User: The target is a two-component regulator propeller domain-containing protein from an uncultured Duncaniella species, and the design is a 75-residue minibinder.

Target sequence: MTKRIIILLTAILTTVAATASDNINFMHLTVKDGLCHNQISNIIRDSRGFMWFATTHGLSRYDGYEFRNYLKSTSVNGKEEIPSTSIVDIQEDADGMLWIKFNSNQYFCFNPQKETLTKSTAILTEKYGIDEEPSEIYVDSRNDMWIKTKSGNMYGA

Starting binder: MNFEIRIKINGKDYDEELVAKLSPGQRKVFEAAVKRVPKGATVAFKPRAEDIVVLDIEYPDGSKDVEVADVPPEN

The predicted pose of the binder on its target:
Amino acid sequence: MTKRIIILLTAILTTVAATASDNINFMHLTVKDGLCHNQISNIIRDSRGFMWFATTHGLSRYDGYEFRNYLKSTSVNGKEEIPSTSIVDIQEDADGMLWIKFNSNQYFCFNPQKETLTKSTAILTEKYGIDEEPSEIYVDSRNDMWIKTKSGNMYGA
Amino acid sequence: MNFEIRIKINGKDYDEELVAKLSPGQRKVFEAAVKRVPKGATVAFKPRAEDIVVLDIEYPDGSKDVEVADVPPEN
Repeated sequence: MTKRIIILLTAILTTVAATASDNINFMHLTVKDGLCHNQISNIIRDSRGFMWFATTHGLSRYDGYEFRNYLKSTSVNGKEEIPSTSIVDIQEDADGMLWIKFNSNQYFCFNPQKETLTKSTAILTEKYGIDEEPSEIYVDSRNDMWIKTKSGNMYGA
Repeated sequence: MNFEIRIKINGKDYDEELVAKLSPGQRKVFEAAVKRVPKGATVAFKPRAEDIVVLDIEYPDGSKDVEVADVPPEN
């Protein structure tokens, strides 16, 4: 008994730098759990601790207890509001806004607190003075936003 | 860049060159994932964002599951 305890403590001590890997928690997530679709293109954790799942059939938010689903149809409130339900990318900016890229390569900005969606061009013009459609938006590790336009111009915001 | 590491043969067949590109925290998740590969399944290990890994699991009967894990912070 004592030798086993010492060996376990020695093994734990030699793997202390790797002990965190022994406690890796894998969360099993399915449509039955409330996820809007199991074809997931990307996942982020936002600055408030919510997980966001970009899927081919909408957007899911997970708060640790339940999913809330968005963008499950191209019509929102009876009006055609988005080009597709297939979301290929999602990024959080420094203001906590979620930039969503659809498979049409169009970007929208989702405000997660107000639960509102706005075309990227309106935001880019108002906040950054960019009067062009984006082809690529990237938020780097410093939370700086980089915008490449369809005309080929590059902006740092 | 989005990439994936496919894990086959009950956790024994994967591309070690891709594993070498993982951060230390992602490597810890990968080592745990390798130990959990279901018999006969294929697992796609997908680092997403700096703190998240996705596992796409395909079972021998063709059914699929998704798992998500946090990447532990580096110390």

Where do they meet?

Advisor: The binder's second helix and last two strands lie against a target loop spanning I24 to H28, and its third strand also meets the target strand carrying I43, I44 and R45. All structures here are computed rather than measured, as is every verdict on whether binding rises, falls or holds.

User: In the first round, binder E67 touches target F26, M27 and H28, hydrogen-bonding to the histidine, and D70 forms a salt bridge with target R45. What's the likely effect of E67R/D70N?

Advisor: Likely a loss in binding, with no reliable pose to inspect. Reversing one negative charge and removing another may suit the R45 region poorly, but the two effects can't be separated. The starting design remains the baseline.

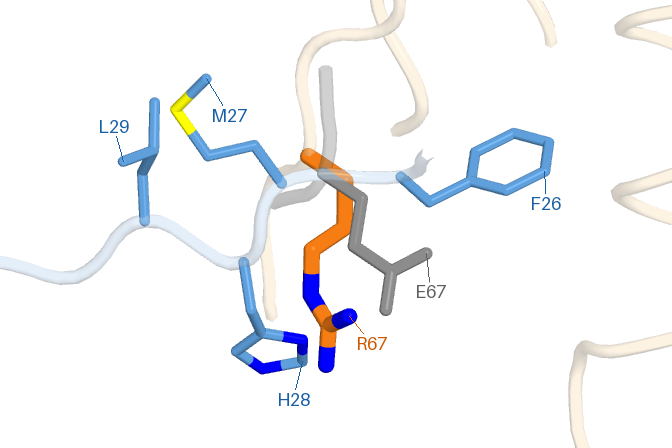
E67R, laid onto the earlier pose near target F26 to L29, with the old side chain gray, the new one orange and target residues blue. Here and below, any dashes link polar atoms that lie close in one sampled model; the text counts only contacts that most of the models share.

User: R36, on the binder's second helix, rests against target F26. Would R36L hurt the binder's predicted grip?

Advisor: Yes, it is predicted to weaken binding, and the binder's placement becomes uncertain. Arginine can lay a long, positively charged side chain across an aromatic ring, which leucine perhaps cannot replace. R36 stays.

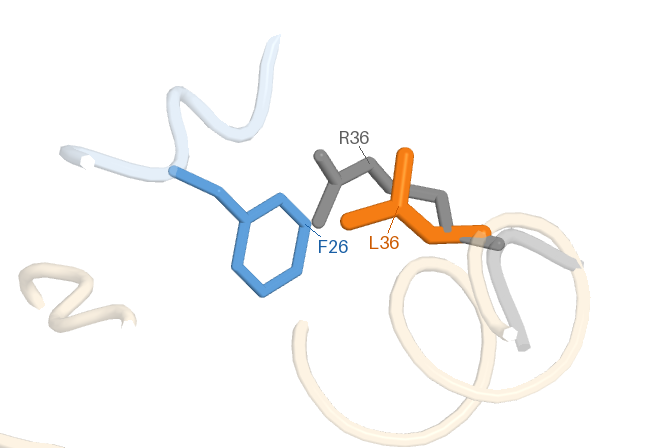
R36L, laid onto the earlier pose beside target F26.

User: V29, on the same helix, contacts target I24 and F26, while D70 pairs with R45. Is V29R/D70N predicted to bind less well than the baseline?

Advisor: Yes, weaker binding is predicted, without a dependable pose. The pair brings a charge to a hydrophobic patch and gives up a salt bridge; either could be responsible. Neither mutation is kept.

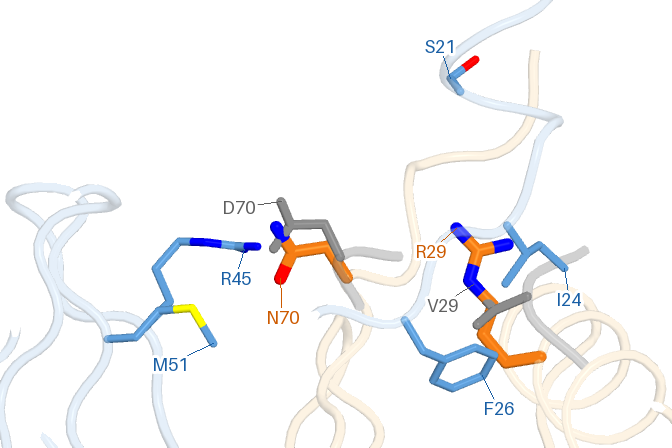
V29R/D70N, with target S21, I24, F26, R45 and M51.

User: Binder K28, also on that helix, only brushes target A20, S21 and I24. If we swap in K28R, does the modelled binder hold on any differently?

Advisor: Not really; predicted binding is as before. The arginine merely grazes target D22 and I24, so this looks like a peripheral position. The baseline is unchanged.

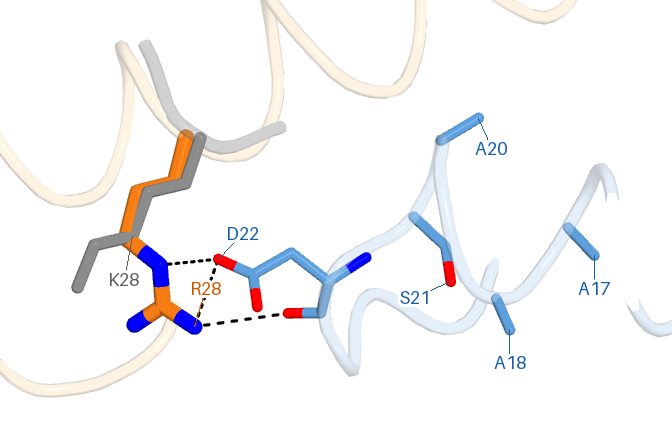
K28R, with target A17, A18, A20, S21 and D22.

User: Take binder K28 at that edge and R36 against target F26. What's the likely effect of K28L/R36K?

Advisor: Likely no real change, so the baseline stands. L28 settles against target A20, and K36 still meets F26. Binder K35 gains a hydrogen bond to S21 and a salt bridge with D22, while A33 loses touch with F26. Lysine may preserve the reach and charge that leucine lacks at 36, though the other changes could mask a cost.

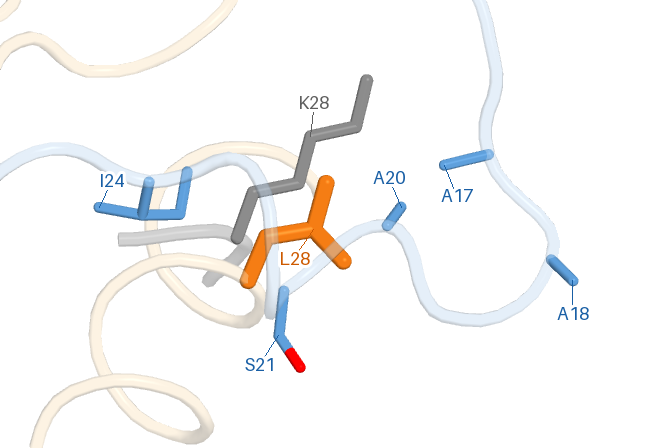
K28L, with target A17, A18, A20, S21 and I24.

User: Binder V29 sits against I24 and F26, and D51, in a loop, forms a salt bridge with target R45. Would V29Q/D51Y hurt the predicted grip?

Advisor: Yes, it is predicted to weaken binding, with no clear docking arrangement. A polar amide may fit the hydrophobic patch poorly, and tyrosine cannot supply aspartate's charge, but neither is tested alone. Both are dropped.

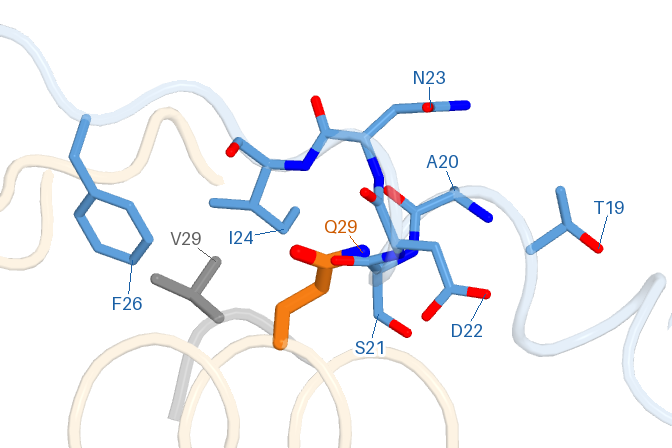
V29Q, laid onto the earlier pose near target T19 to I24 and F26.

User: V68, on the binder's fourth strand, makes a backbone hydrogen bond with target M27 and touches L29. Is V68I expected to bind less well?

Advisor: No, comparable binding is expected. The backbone bond survives, and isoleucine contacts target M27, I43 and F53, while binder E67 loses its hydrogen bond to H28. Either branched hydrophobic residue seems to serve, and V68 stays.

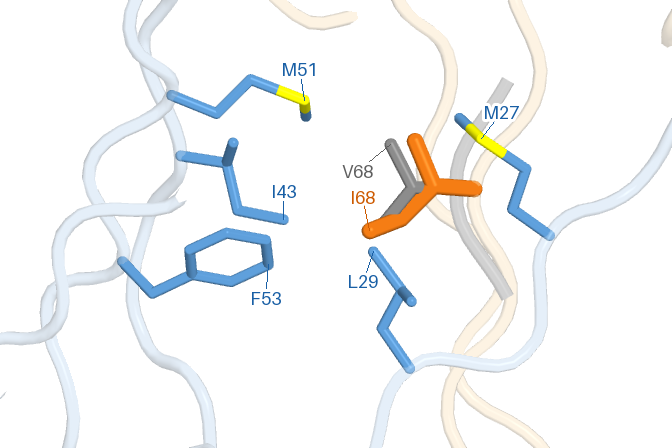
V68I, with target M27, L29, I43, M51 and F53.

User: Binder V29 and R36 both lean on target F26, with V29 also reaching I24. If we swap in V29H/R36L, does the modelled binder hold on differently?

Advisor: Yes, it is predicted to lose much of its hold, and no trustworthy pose emerges. The drop exceeds that of R36L alone, suggesting that a bulkier, more polar histidine at 29 adds its own penalty. The baseline stays.

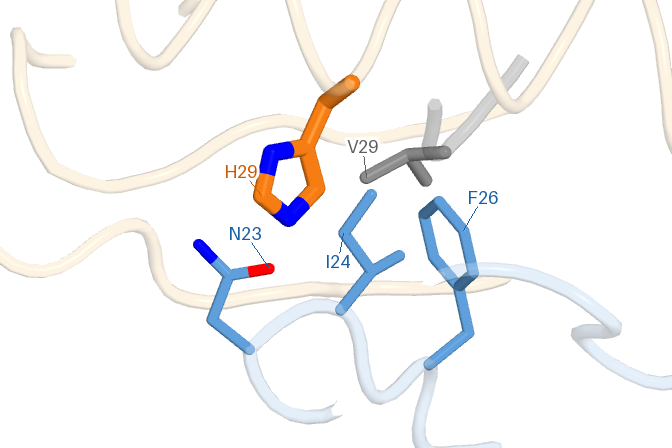
V29H, with target N23, I24 and F26.

User: A33 and R36, a helical turn apart on the binder, both touch target F26. What's the likely effect of A33L/R36F?

Advisor: Likely a loss in binding, with the pose unresolved. Leucine might crowd F26, and phenylalanine lacks the flexibility and charge of arginine or lysine, though their shares are unknown. Neither carries forward.

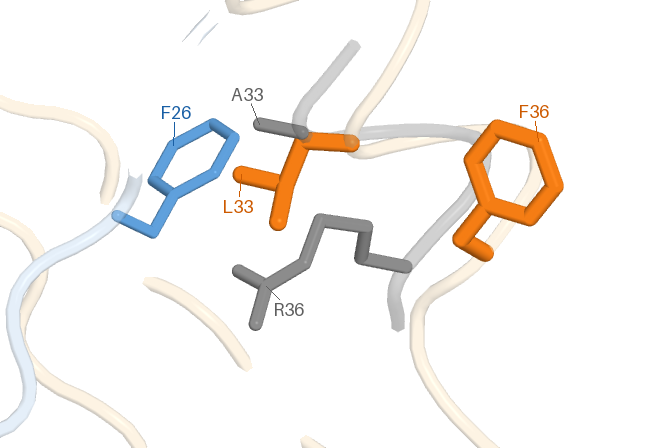
A33L/R36F, laid onto the earlier pose beside target F26.

User: L18, on the binder's first helix, has no lasting target contact, and V54, on its third strand, lies against target I43. Would L18K/V54A hurt the predicted grip?

Advisor: No, it is predicted to improve it greatly, and this becomes the baseline. K18 still makes no consistent contact, A54 only skims I43, and binder R48 now rests on I43. The smaller alanine may let the surfaces settle differently, but the contacts don't fully explain the gain, and neither mutation can be credited alone.

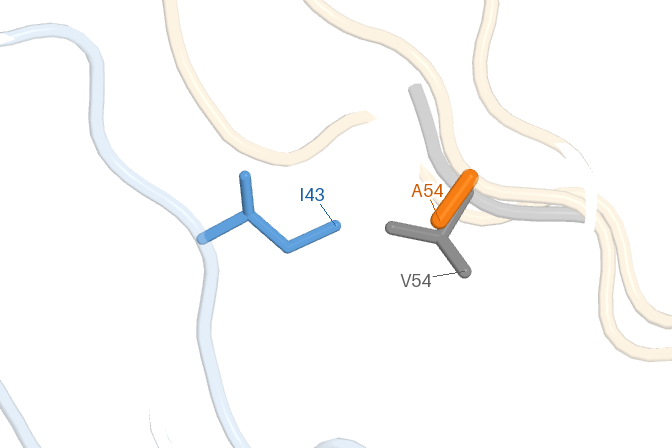
V54A beside target I43.

User: Binder A32 touches target I24 and F26, while E67 touches M27 and hydrogen-bonds to H28. Is A32M/E67V predicted to bind less well than the new baseline?

Advisor: Yes, far weaker binding is predicted, with no convincing placement. Methionine may be too large for alanine's space, and valine gives up glutamate's reach and polarity. Either could matter, and both are discarded.

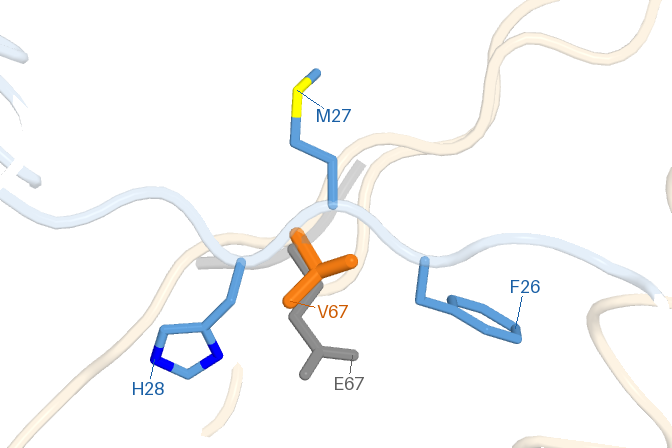
E67V, laid onto the earlier pose near target F26, M27 and H28.

User: I9 sits in a binder loop without any persistent target contact. If we swap in I9G, does the modelled binder hold on differently?

Advisor: Not really; modelled binding is about the same. Glycine doesn't engage the target either, which fits a position outside the interface. The baseline keeps I9.

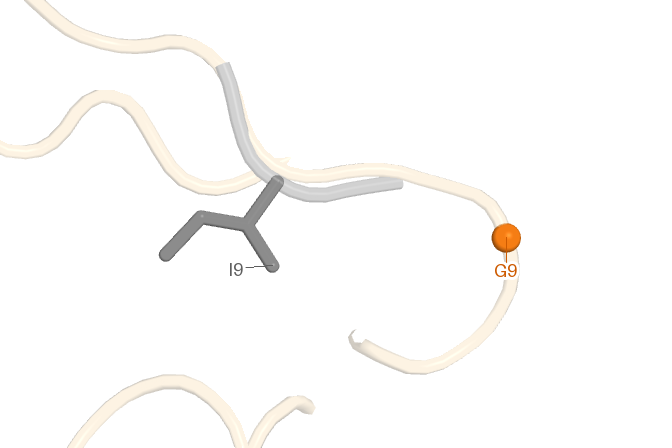
I9G, with the old binder laid onto the new pose and no target residue close enough to draw.

User: E50, in the loop before the binder's third strand, also lacks a regular target contact. What's the likely effect of E50G?

Advisor: Likely a large gain in binding, so E50G joins the baseline. The backbones of G50 and A49 now hydrogen-bond to target R45, A49 touches I44, and R48 trades its contact with I43 for a hydrogen bond to N42. Binder D51's salt bridge with R45 and V66's backbone bond with L29 disappear. Glycine's flexibility plausibly lets the loop lie along the target strand, outweighing those losses.

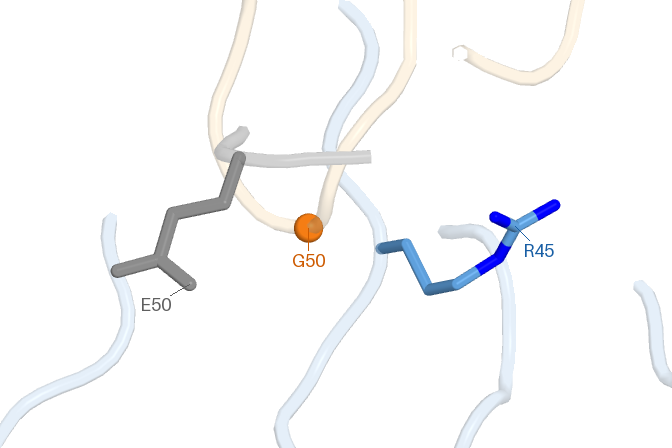
E50G beside target R45, with the old binder laid onto the new pose.

User: R48, on the binder's second strand, now hydrogen-bonds to target N42. Would R48H hurt the predicted grip?

Advisor: Yes, it is expected to weaken binding, so R48 stays. Yet histidine keeps the N42 bond, contacts N42 and I43, and hydrogen-bonds to the I43 backbone. Binder V66 regains its bond with L29, and V68 shifts from M27 to L29. These contacts don't explain the loss; arginine's length or charge may matter.

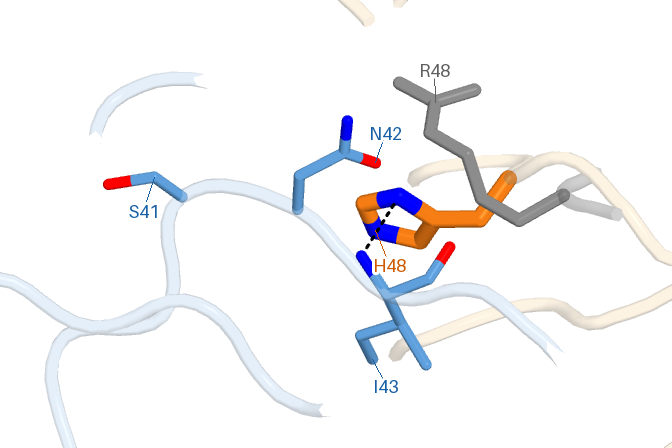
R48H, with target S41, N42 and I43.

User: D70, on the binder's fourth strand, still pairs with target R45. Is D70E expected to bind less well?

Advisor: No, comparable binding is expected. Glutamate keeps the salt bridge and also lies against R45, suggesting that either acid can reach this flexible partner. The baseline retains D70.

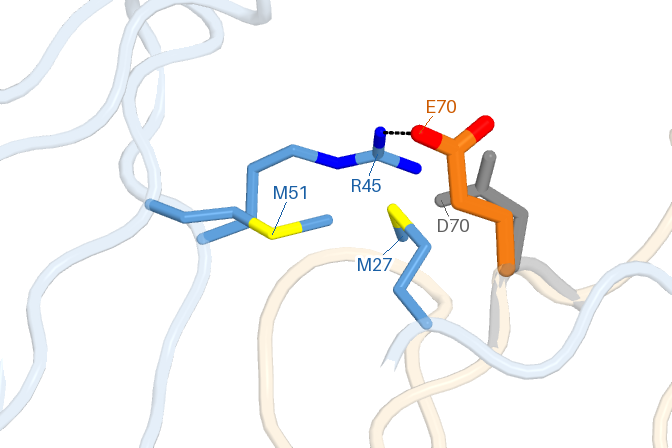
D70E, with target M27, R45 and M51.

User: L55 and A69, on the binder's third and fourth strands, both contact target F26. If we swap in L55A/A69L, does the modelled binder hold on differently?

Advisor: Yes, its predicted hold is far weaker, and no credible pose is found. Exchanging large and small side chains may leave a gap on one side of F26 and crowd another, though the effects aren't separated. The baseline stands.

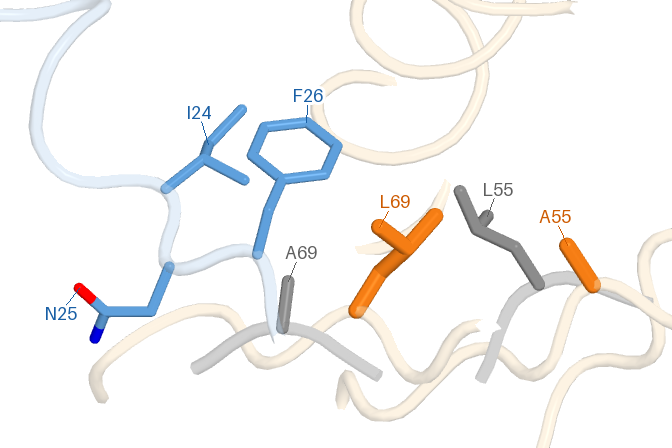
L55A/A69L, with target I24, N25 and F26.

User: Which design comes out best overall?

Advisor: The one carrying L18K/E50G/V54A, which has a confidently modelled interface and is predicted to bind far better than the start.

Final binder: MNFEIRIKINGKDYDEEKVAKLSPGQRKVFEAAVKRVPKGATVAFKPRAGDIVALDIEYPDGSKDVEVADVPPEN

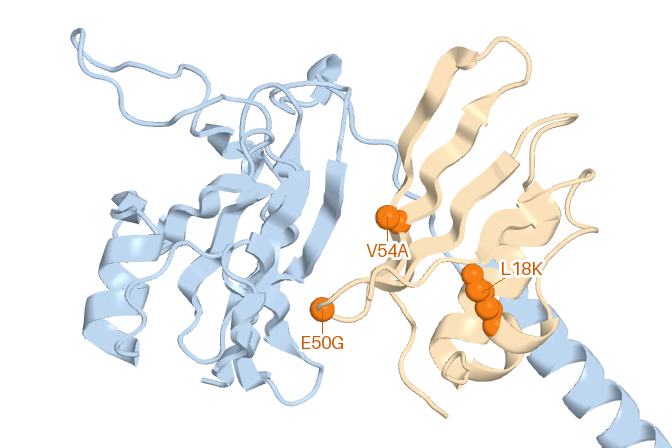
The whole final complex, with the target pale blue, the binder pale orange and side chains that differ from the start as orange spheres.

User: What does this target want from a binder?

Advisor: The predictions favor a close fit around target F26 and I24: compact hydrophobic V29, small A32, A33 and A69, leucine at 55, and a long, positive side chain at 36. Variants that add bulk or polarity to this cluster, or put leucine or phenylalanine at 36, fare worse, although most evidence comes from paired mutations.

Along the target loop, they favor keeping binder D65 and E67 beside H28, and valine or isoleucine at 68, whose backbone bonds to M27. Along the target strand, they favor arginine over histidine at 48 facing N42, glycine at 50 so that the loop's backbone can meet R45, hydrophobic I52 against I43 to R45, and either acid at 70. A54 and K18 are supported only as a pair, while positions 9 and 28 appear tolerant. Avoid crowding F26, and avoid assuming that extra contacts mean stronger predicted binding.